Engineer: The target is Cas6/Cse3/CasE, the type I-E CRISPR-associated protein from Escherichia coli.

Target sequence: MLISESAWEEMTCLFAPSLYFRLRANPIKTILDNQKRLDSKGNIKRCRVPLIKEAEQIAWLQRKLGNAARVEDVHPISERPQYFSGDGKSGKIQTVCFEGVITINDAPALIDLVQQGIGPAKSMGCGLLSLAPL

Starting binder sequence: DLKEEEKRDIEEFFDFLIRNASSEEERRIFEEFLEEFQEKFEDYEPGFGNQWVFKSEDGSAALLFISHGPNVVFFIAFDDGKVMQFRLRFRQ

Analyst: However plausible, all structures and binding effects here are predictions, not measurements.

Engineer: The first round pairs Gln51→Phe in binder strand 1 with Val83→Pro in strand 4. Would this variant bind better or worse than the start?

Analyst: Far worse, by prediction. Gln51 hydrogen-bonds to the backbone of target Leu129 and Leu131, and Val83 rests against target Ala107. The variant cannot be placed reliably. Phenylalanine may be too bulky, or proline may disrupt the strand, but their effects cannot be separated.

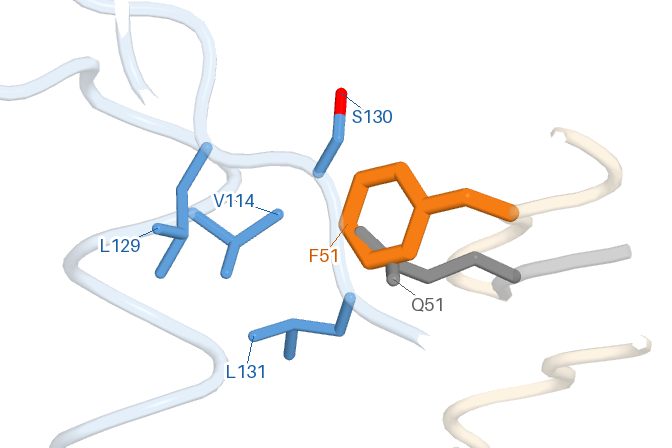
Gln51→Phe, with the old side chain gray, the new one orange, and target Val114, Leu129, Ser130 and Leu131 blue. The close-ups each come from a single predicted structure, whose polar contacts are dashed; the description keeps to bonds found in a majority of the models.

Engineer: Do Arg19→Tyr in helix 1 and Leu88→Phe in strand 4 together tighten or loosen the complex?

Analyst: Neither; modelled binding is about the same, so the start remains the parent sequence. Position 19 makes no lasting target contact either way. Leu88 grazes target Ile3, whereas Phe88 lies against Trp8 and Met11. The binder shifts, gaining some contacts while its Phe75 leaves target Leu19, with no net benefit.

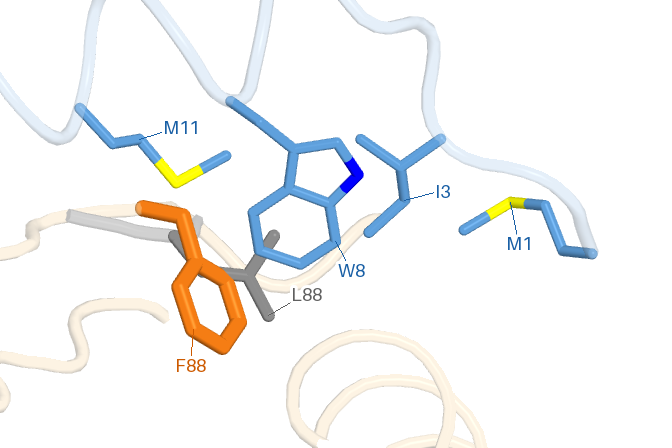
Leu88→Phe beside target Met1, Ile3, Trp8 and Met11.

Engineer: How does Leu64→Arg, in strand 2, fare against the parent sequence?

Analyst: It is predicted to fare far worse. Leu64 sits against target Ile111, and with arginine no dependable binding arrangement emerges. A long, charged side chain probably suits this hydrophobic spot poorly.

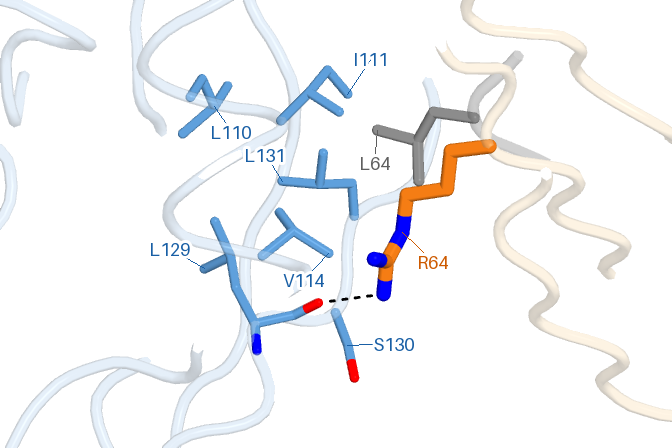
Leu64→Arg near target Leu110, Ile111, Val114 and Leu131.

Engineer: Does Ile66→His, on the same strand, leave affinity intact?

Analyst: No, predicted affinity drops sharply. Ile66 nestles against target Leu131, Ala132 and Pro133, while the histidine variant has no clear placement. A polar ring is presumably a poor substitute on that nonpolar stretch.

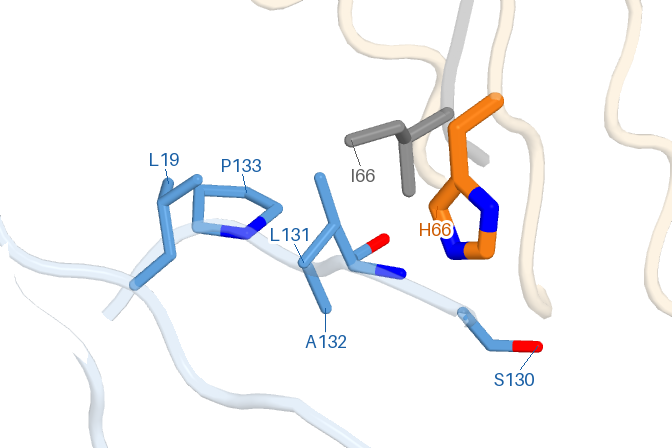
Ile66→His near target Leu19, Leu131, Ala132 and Pro133.

Engineer: Does Arg19→Asn, in helix 1, make this a weaker binder?

Analyst: No, computed binding is essentially unchanged. Neither residue engages the target steadily. The binder repositions, bringing its Lys55 against target Gln115 and its Phe90 against target Ala7, but the mutation is not kept.

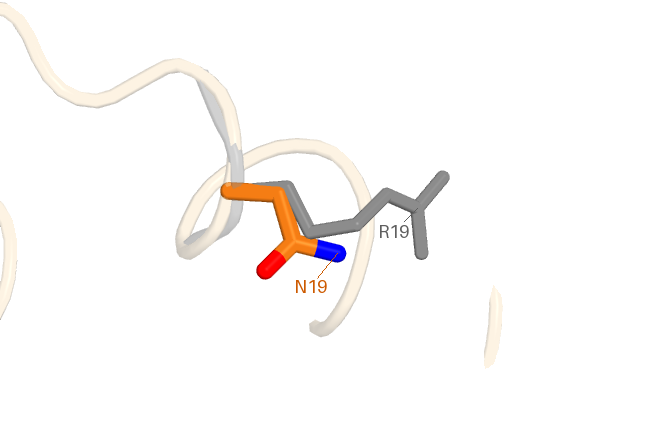
Arg19→Asn, with the old binder overlaid on the new pose and no target residue close enough to draw.

Engineer: Would His68→Ile, in strand 2, bind better or worse than the parent sequence?

Analyst: Worse, in the prediction. His68 touches target Ala132, and the variant's position on the target is uncertain. Histidine's flat shape or polarity may matter here, since greater hydrophobicity does not help.

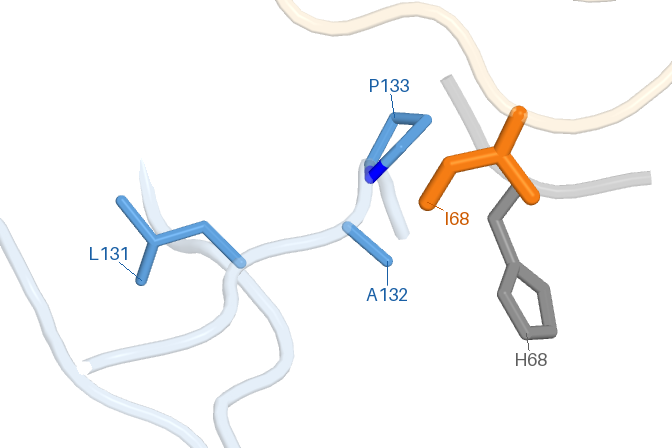
His68→Ile beside target Leu131, Ala132 and Pro133.

Engineer: Does Ile10→Leu, in helix 1, tighten or loosen the complex?

Analyst: It tightens the modelled complex and enters the parent sequence. Neither side chain holds a target contact, and as the binder shifts, its Val83 loses target Ala107, so the contacts do not explain the gain. Leucine's greater preference for helices might contribute.

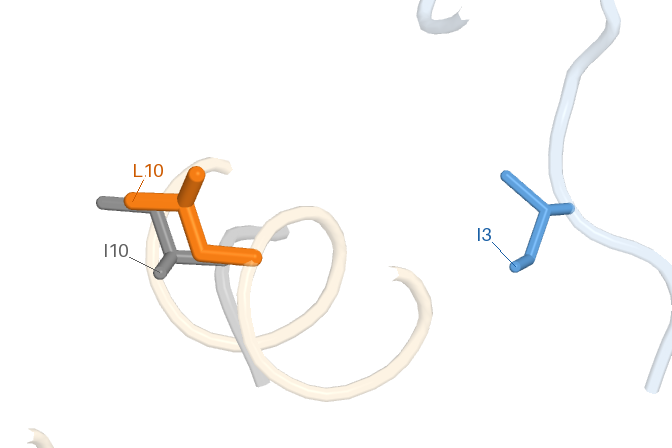
Ile10→Leu with target Ile3.

Engineer: How does Gln51→Val, in strand 1, fare against this new parent sequence?

Analyst: Its predicted binding is far worse. Hydrogen bonds to the backbone of target Leu129 and Leu131 give way to packing against Leu131. The binder moves, its Val53 reaching target Val114 and its Ile66 reaching target Leu19. Valine branches close to the backbone and may fit awkwardly; this round does not establish that the lost bonds are the cause.

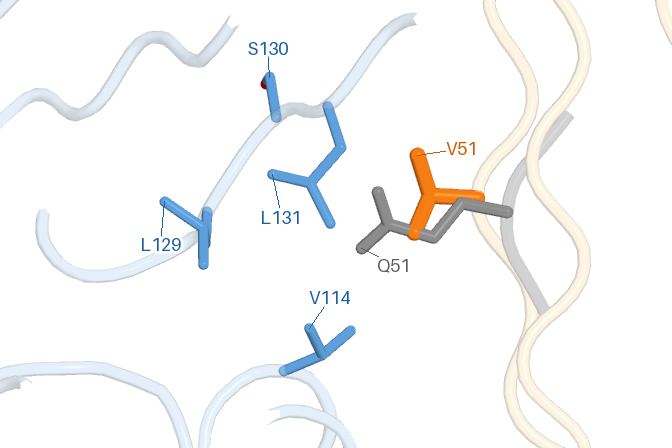
Gln51→Val near target Val114, Leu129, Ser130 and Leu131.

Engineer: Do Glu36→Gln in helix 2 and Arg87→Glu in strand 4 leave affinity intact?

Analyst: No, computed affinity drops. Position 36 has no stable target contact before or after. Arg87 hydrogen-bonds to the backbone of target Leu134, whereas Glu87 pairs backbone to backbone with target Ser4 in a shifted complex. Glutamate's side chain cannot donate arginine's bond, which may matter, though neither mutation is tested alone.

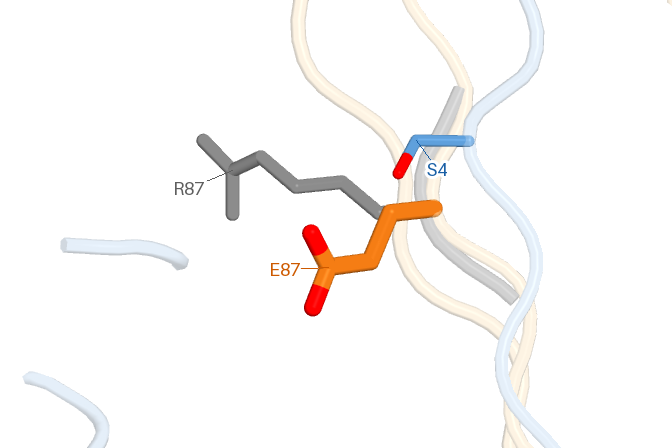
Arg87→Glu near target Ser4, with the old binder overlaid on the new pose.

Engineer: Does Phe75→Trp, in strand 3, make the binder weaker?

Analyst: Yes, much weaker by prediction. Phe75 fits among target Pro17, Leu19, Ile104 and Ala107. Tryptophan keeps all but Leu19, and binder Lys55 gains a salt bridge to target Asp112 that fails to compensate. The larger ring probably fits this hydrophobic pocket badly.

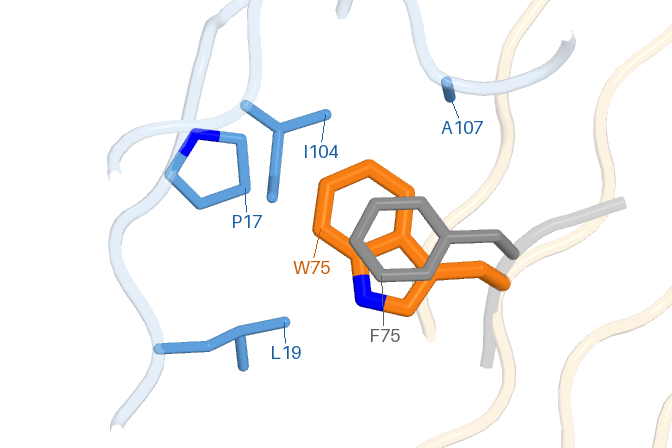
Phe75→Trp among target Pro17, Leu19, Ile104 and Ala107.

Engineer: Would Ala62→Lys, in strand 2, bind better or worse than the parent sequence?

Analyst: Better, as modelled, and it is carried forward. Alanine only touches target Ile111. Lysine keeps that contact and adds a salt bridge to Asp112 and a hydrogen bond to Gln115 on the same target helix. Its hydrocarbon stem seems to cover the nonpolar residue while its charged tip reaches the polar neighbors.

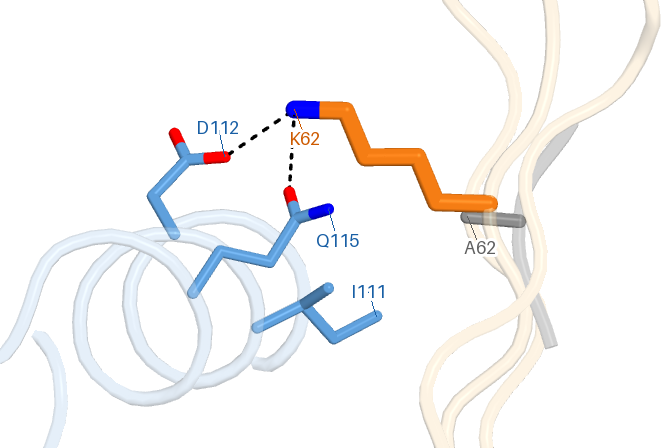
Ala62→Lys beside target Ile111, Asp112 and Gln115.

Engineer: Does Ile29→Val, in helix 2, tighten or loosen the complex?

Analyst: Neither; predicted binding holds level, and the parent sequence stays. Position 29 has no persistent target contact with either residue. New packing of binder Lys62 against target Pro108 and binder Leu64 against target Val114 brings no evident advantage.

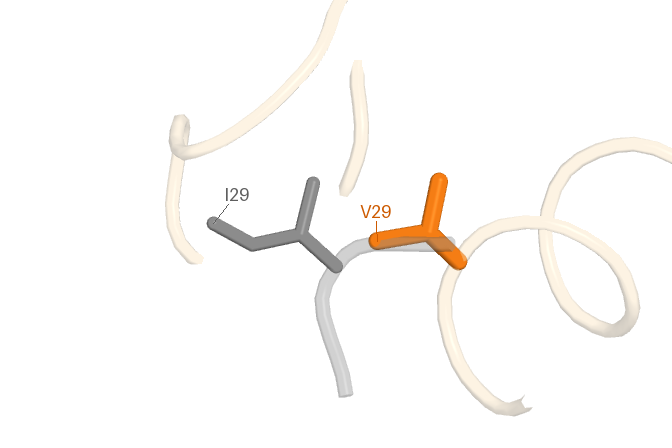
Ile29→Val, with no target residue near enough to show.

Engineer: How does Gln51→Ala, in strand 1, fare?

Analyst: About equally, by prediction, so it is not adopted. Alanine gives up the hydrogen bonds to target Leu129 and Leu131 and only brushes Leu131. Elsewhere, binder Glu12 gains contacts with target Ser6 and Ala7, and binder Arg87 pairs with the backbone of target Thr12. Glutamine's bonds therefore look dispensable or replaceable, suggesting that valine's earlier penalty comes from its shape.

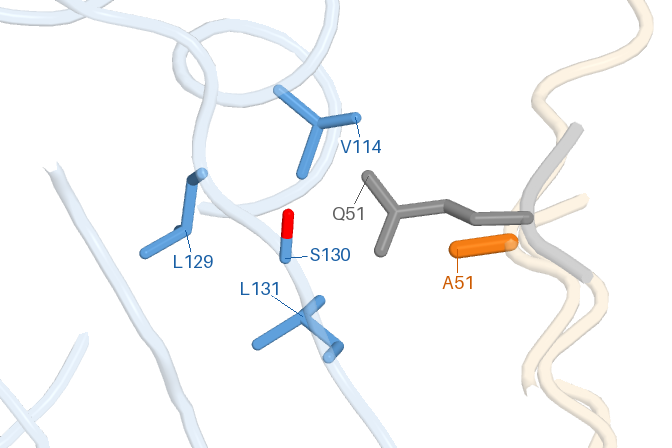
Gln51→Ala near target Val114, Leu129, Ser130 and Leu131.

Engineer: Does Gln51→Ala combined with Phe75→Tyr, in strand 3, leave affinity intact?

Analyst: No, expected affinity falls steeply. Ala51 again loses the hydrogen bonds. Tyr75 keeps target Leu19 and Ile104 and adds Pro17, while binder Phe48 gains contacts and binder Val83 loses target Pro108. Since Gln51→Ala alone is neutral, tyrosine is the likely cause, at least in this pairing. Like tryptophan, it brings extra bulk and a polar group to a nonpolar pocket.

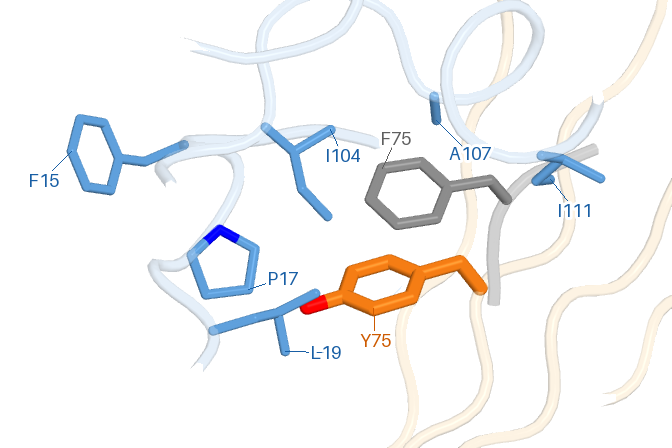
Phe75→Tyr among target Phe15, Pro17, Leu19, Ile104, Ala107 and Ile111.

Engineer: Do Asn20→Phe in helix 1 and Leu88→Tyr in strand 4 make the binder weaker?

Analyst: Yes, it is predicted to be weaker. Leu88 lightly touches target Met11, whereas Tyr88 finds no steady partner, and position 20 has none in either form. That small change hardly explains the loss, and either mutation could be responsible.

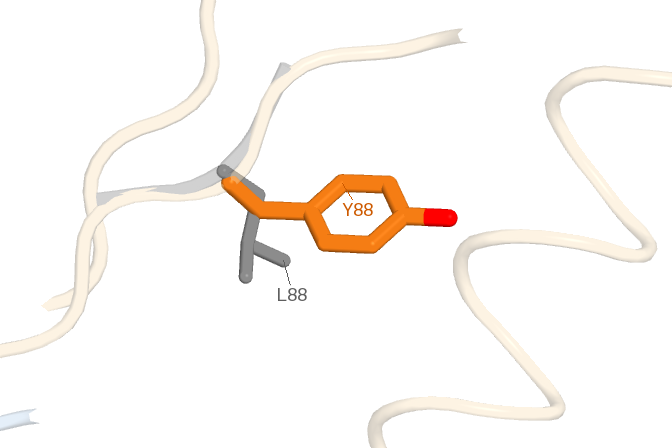
Leu88→Tyr, with the old binder overlaid on the new pose and no target residue within drawing range.

Engineer: Would Asp9→Ala in helix 1, with Asp80→Asn in a loop, bind better or worse than the parent sequence?

Analyst: Better, in the model, and both are kept. Asp9 has no lasting target contact, but Ala9 lies against target Ala7 and Trp8 and hydrogen-bonds through its backbone to Trp8. Binder Leu10 and Val72 also meet Trp8, and binder Leu64 reaches target Leu110. Position 80 stays unengaged. A small, uncharged residue may let Trp8 settle closer, but both mutations remove a negative charge and neither can take sole credit.

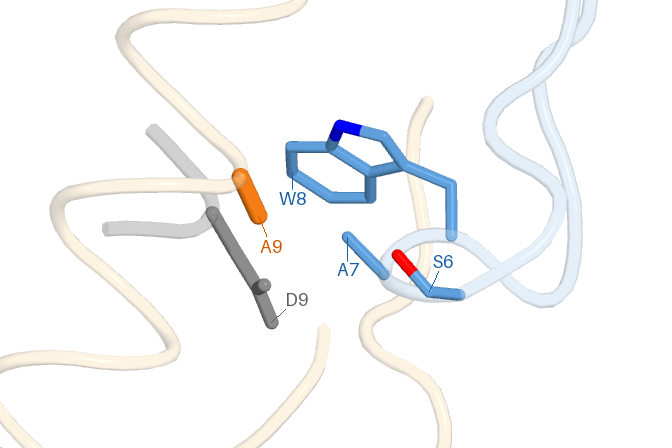
Asp9→Ala beside target Ser6, Ala7 and Trp8.

Engineer: Does Phe86→His, in strand 4, tighten or loosen the complex?

Analyst: It loosens the modelled complex. Phe86 rests on target Cys13, whereas histidine touches and hydrogen-bonds to target Glu10. Binder Ala9 and Leu10 lose their hold on target Trp8, although binder Phe16 gains contact with it. The new polar bond may draw this target segment out of a better arrangement.

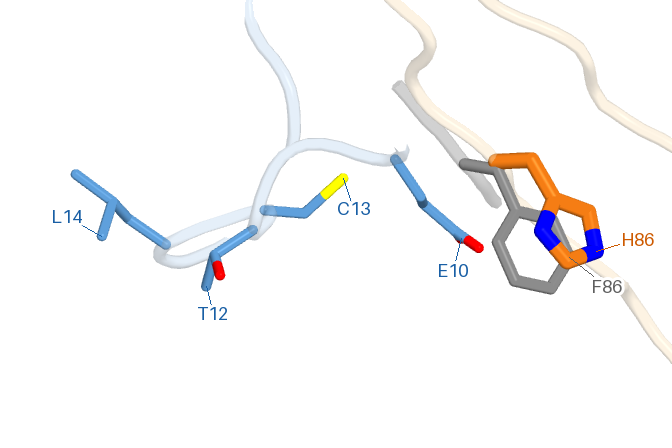
Phe86→His near target Glu10, Thr12, Cys13 and Leu14.

Engineer: How does Arg87→Lys, next along that strand, fare?

Analyst: About equally in predicted binding, so arginine stays. Lysine loses packing against target Leu14 but preserves the backbone pairing with Thr12 and the hydrogen bond to the backbone of Leu134. Either positively charged donor appears to serve.

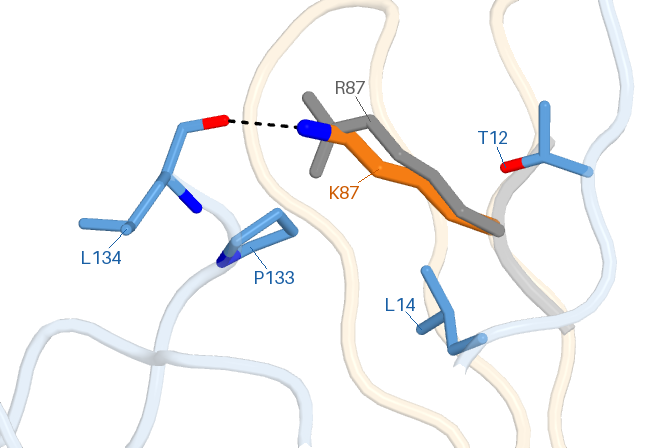
Arg87→Lys near target Thr12, Leu14, Pro133 and Leu134.

Engineer: Which design comes out best overall?

Analyst: The one carrying Asp9→Ala, Ile10→Leu, Ala62→Lys and Asp80→Asn. It is predicted to bind far better than the start, with a confidently modelled interface.

Its sequence: DLKEEEKRALEEFFDFLIRNASSEEERRIFEEFLEEFQEKFEDYEPGFGNQWVFKSEDGSAKLLFISHGPNVVFFIAFDNGKVMQFRLRFRQ

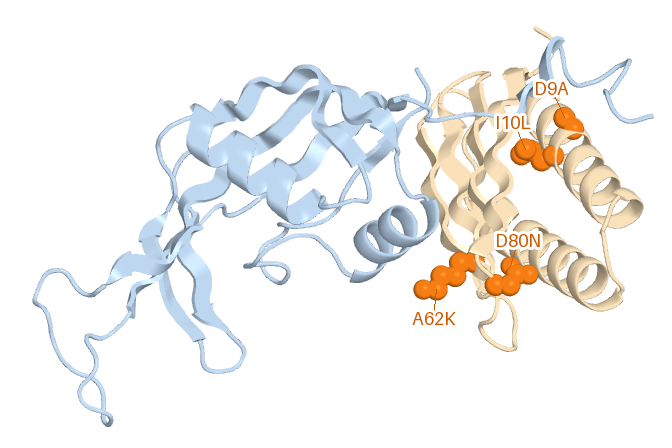
The whole final complex, with the target pale blue, the binder pale orange and side chains that differ from the start as orange spheres.

Engineer: What does this target want from a binder?

Analyst: The predictions favor a closely fitted hydrophobic center: binder Leu64 against target Leu110, Ile111 and Val114, binder Ile66 against target Leu131 to Pro133, and binder Phe75 in the pocket around target Pro17, Leu19 and Ile104. At the edge, they favor lysine at binder position 62, reaching target Asp112 and Gln115.

They also favor holding the target's N-terminal segment. Binder Gln85, Arg87, Arg89 and Arg91 pair with its backbone, binder Phe86 covers target Cys13, and the binder's nonpolar Ala9, Leu10, Val72, Leu88 and Phe90 gather around target Trp8. On the binder, position 87 accepts arginine or lysine, position 51 accepts glutamine or alanine, and position 68 does better with histidine than isoleucine.

The predictions argue against arginine at 64, histidine at 66 or 86, valine at 51, and rings larger or more polar than phenylalanine at 75, even when such mutations bring new contacts elsewhere.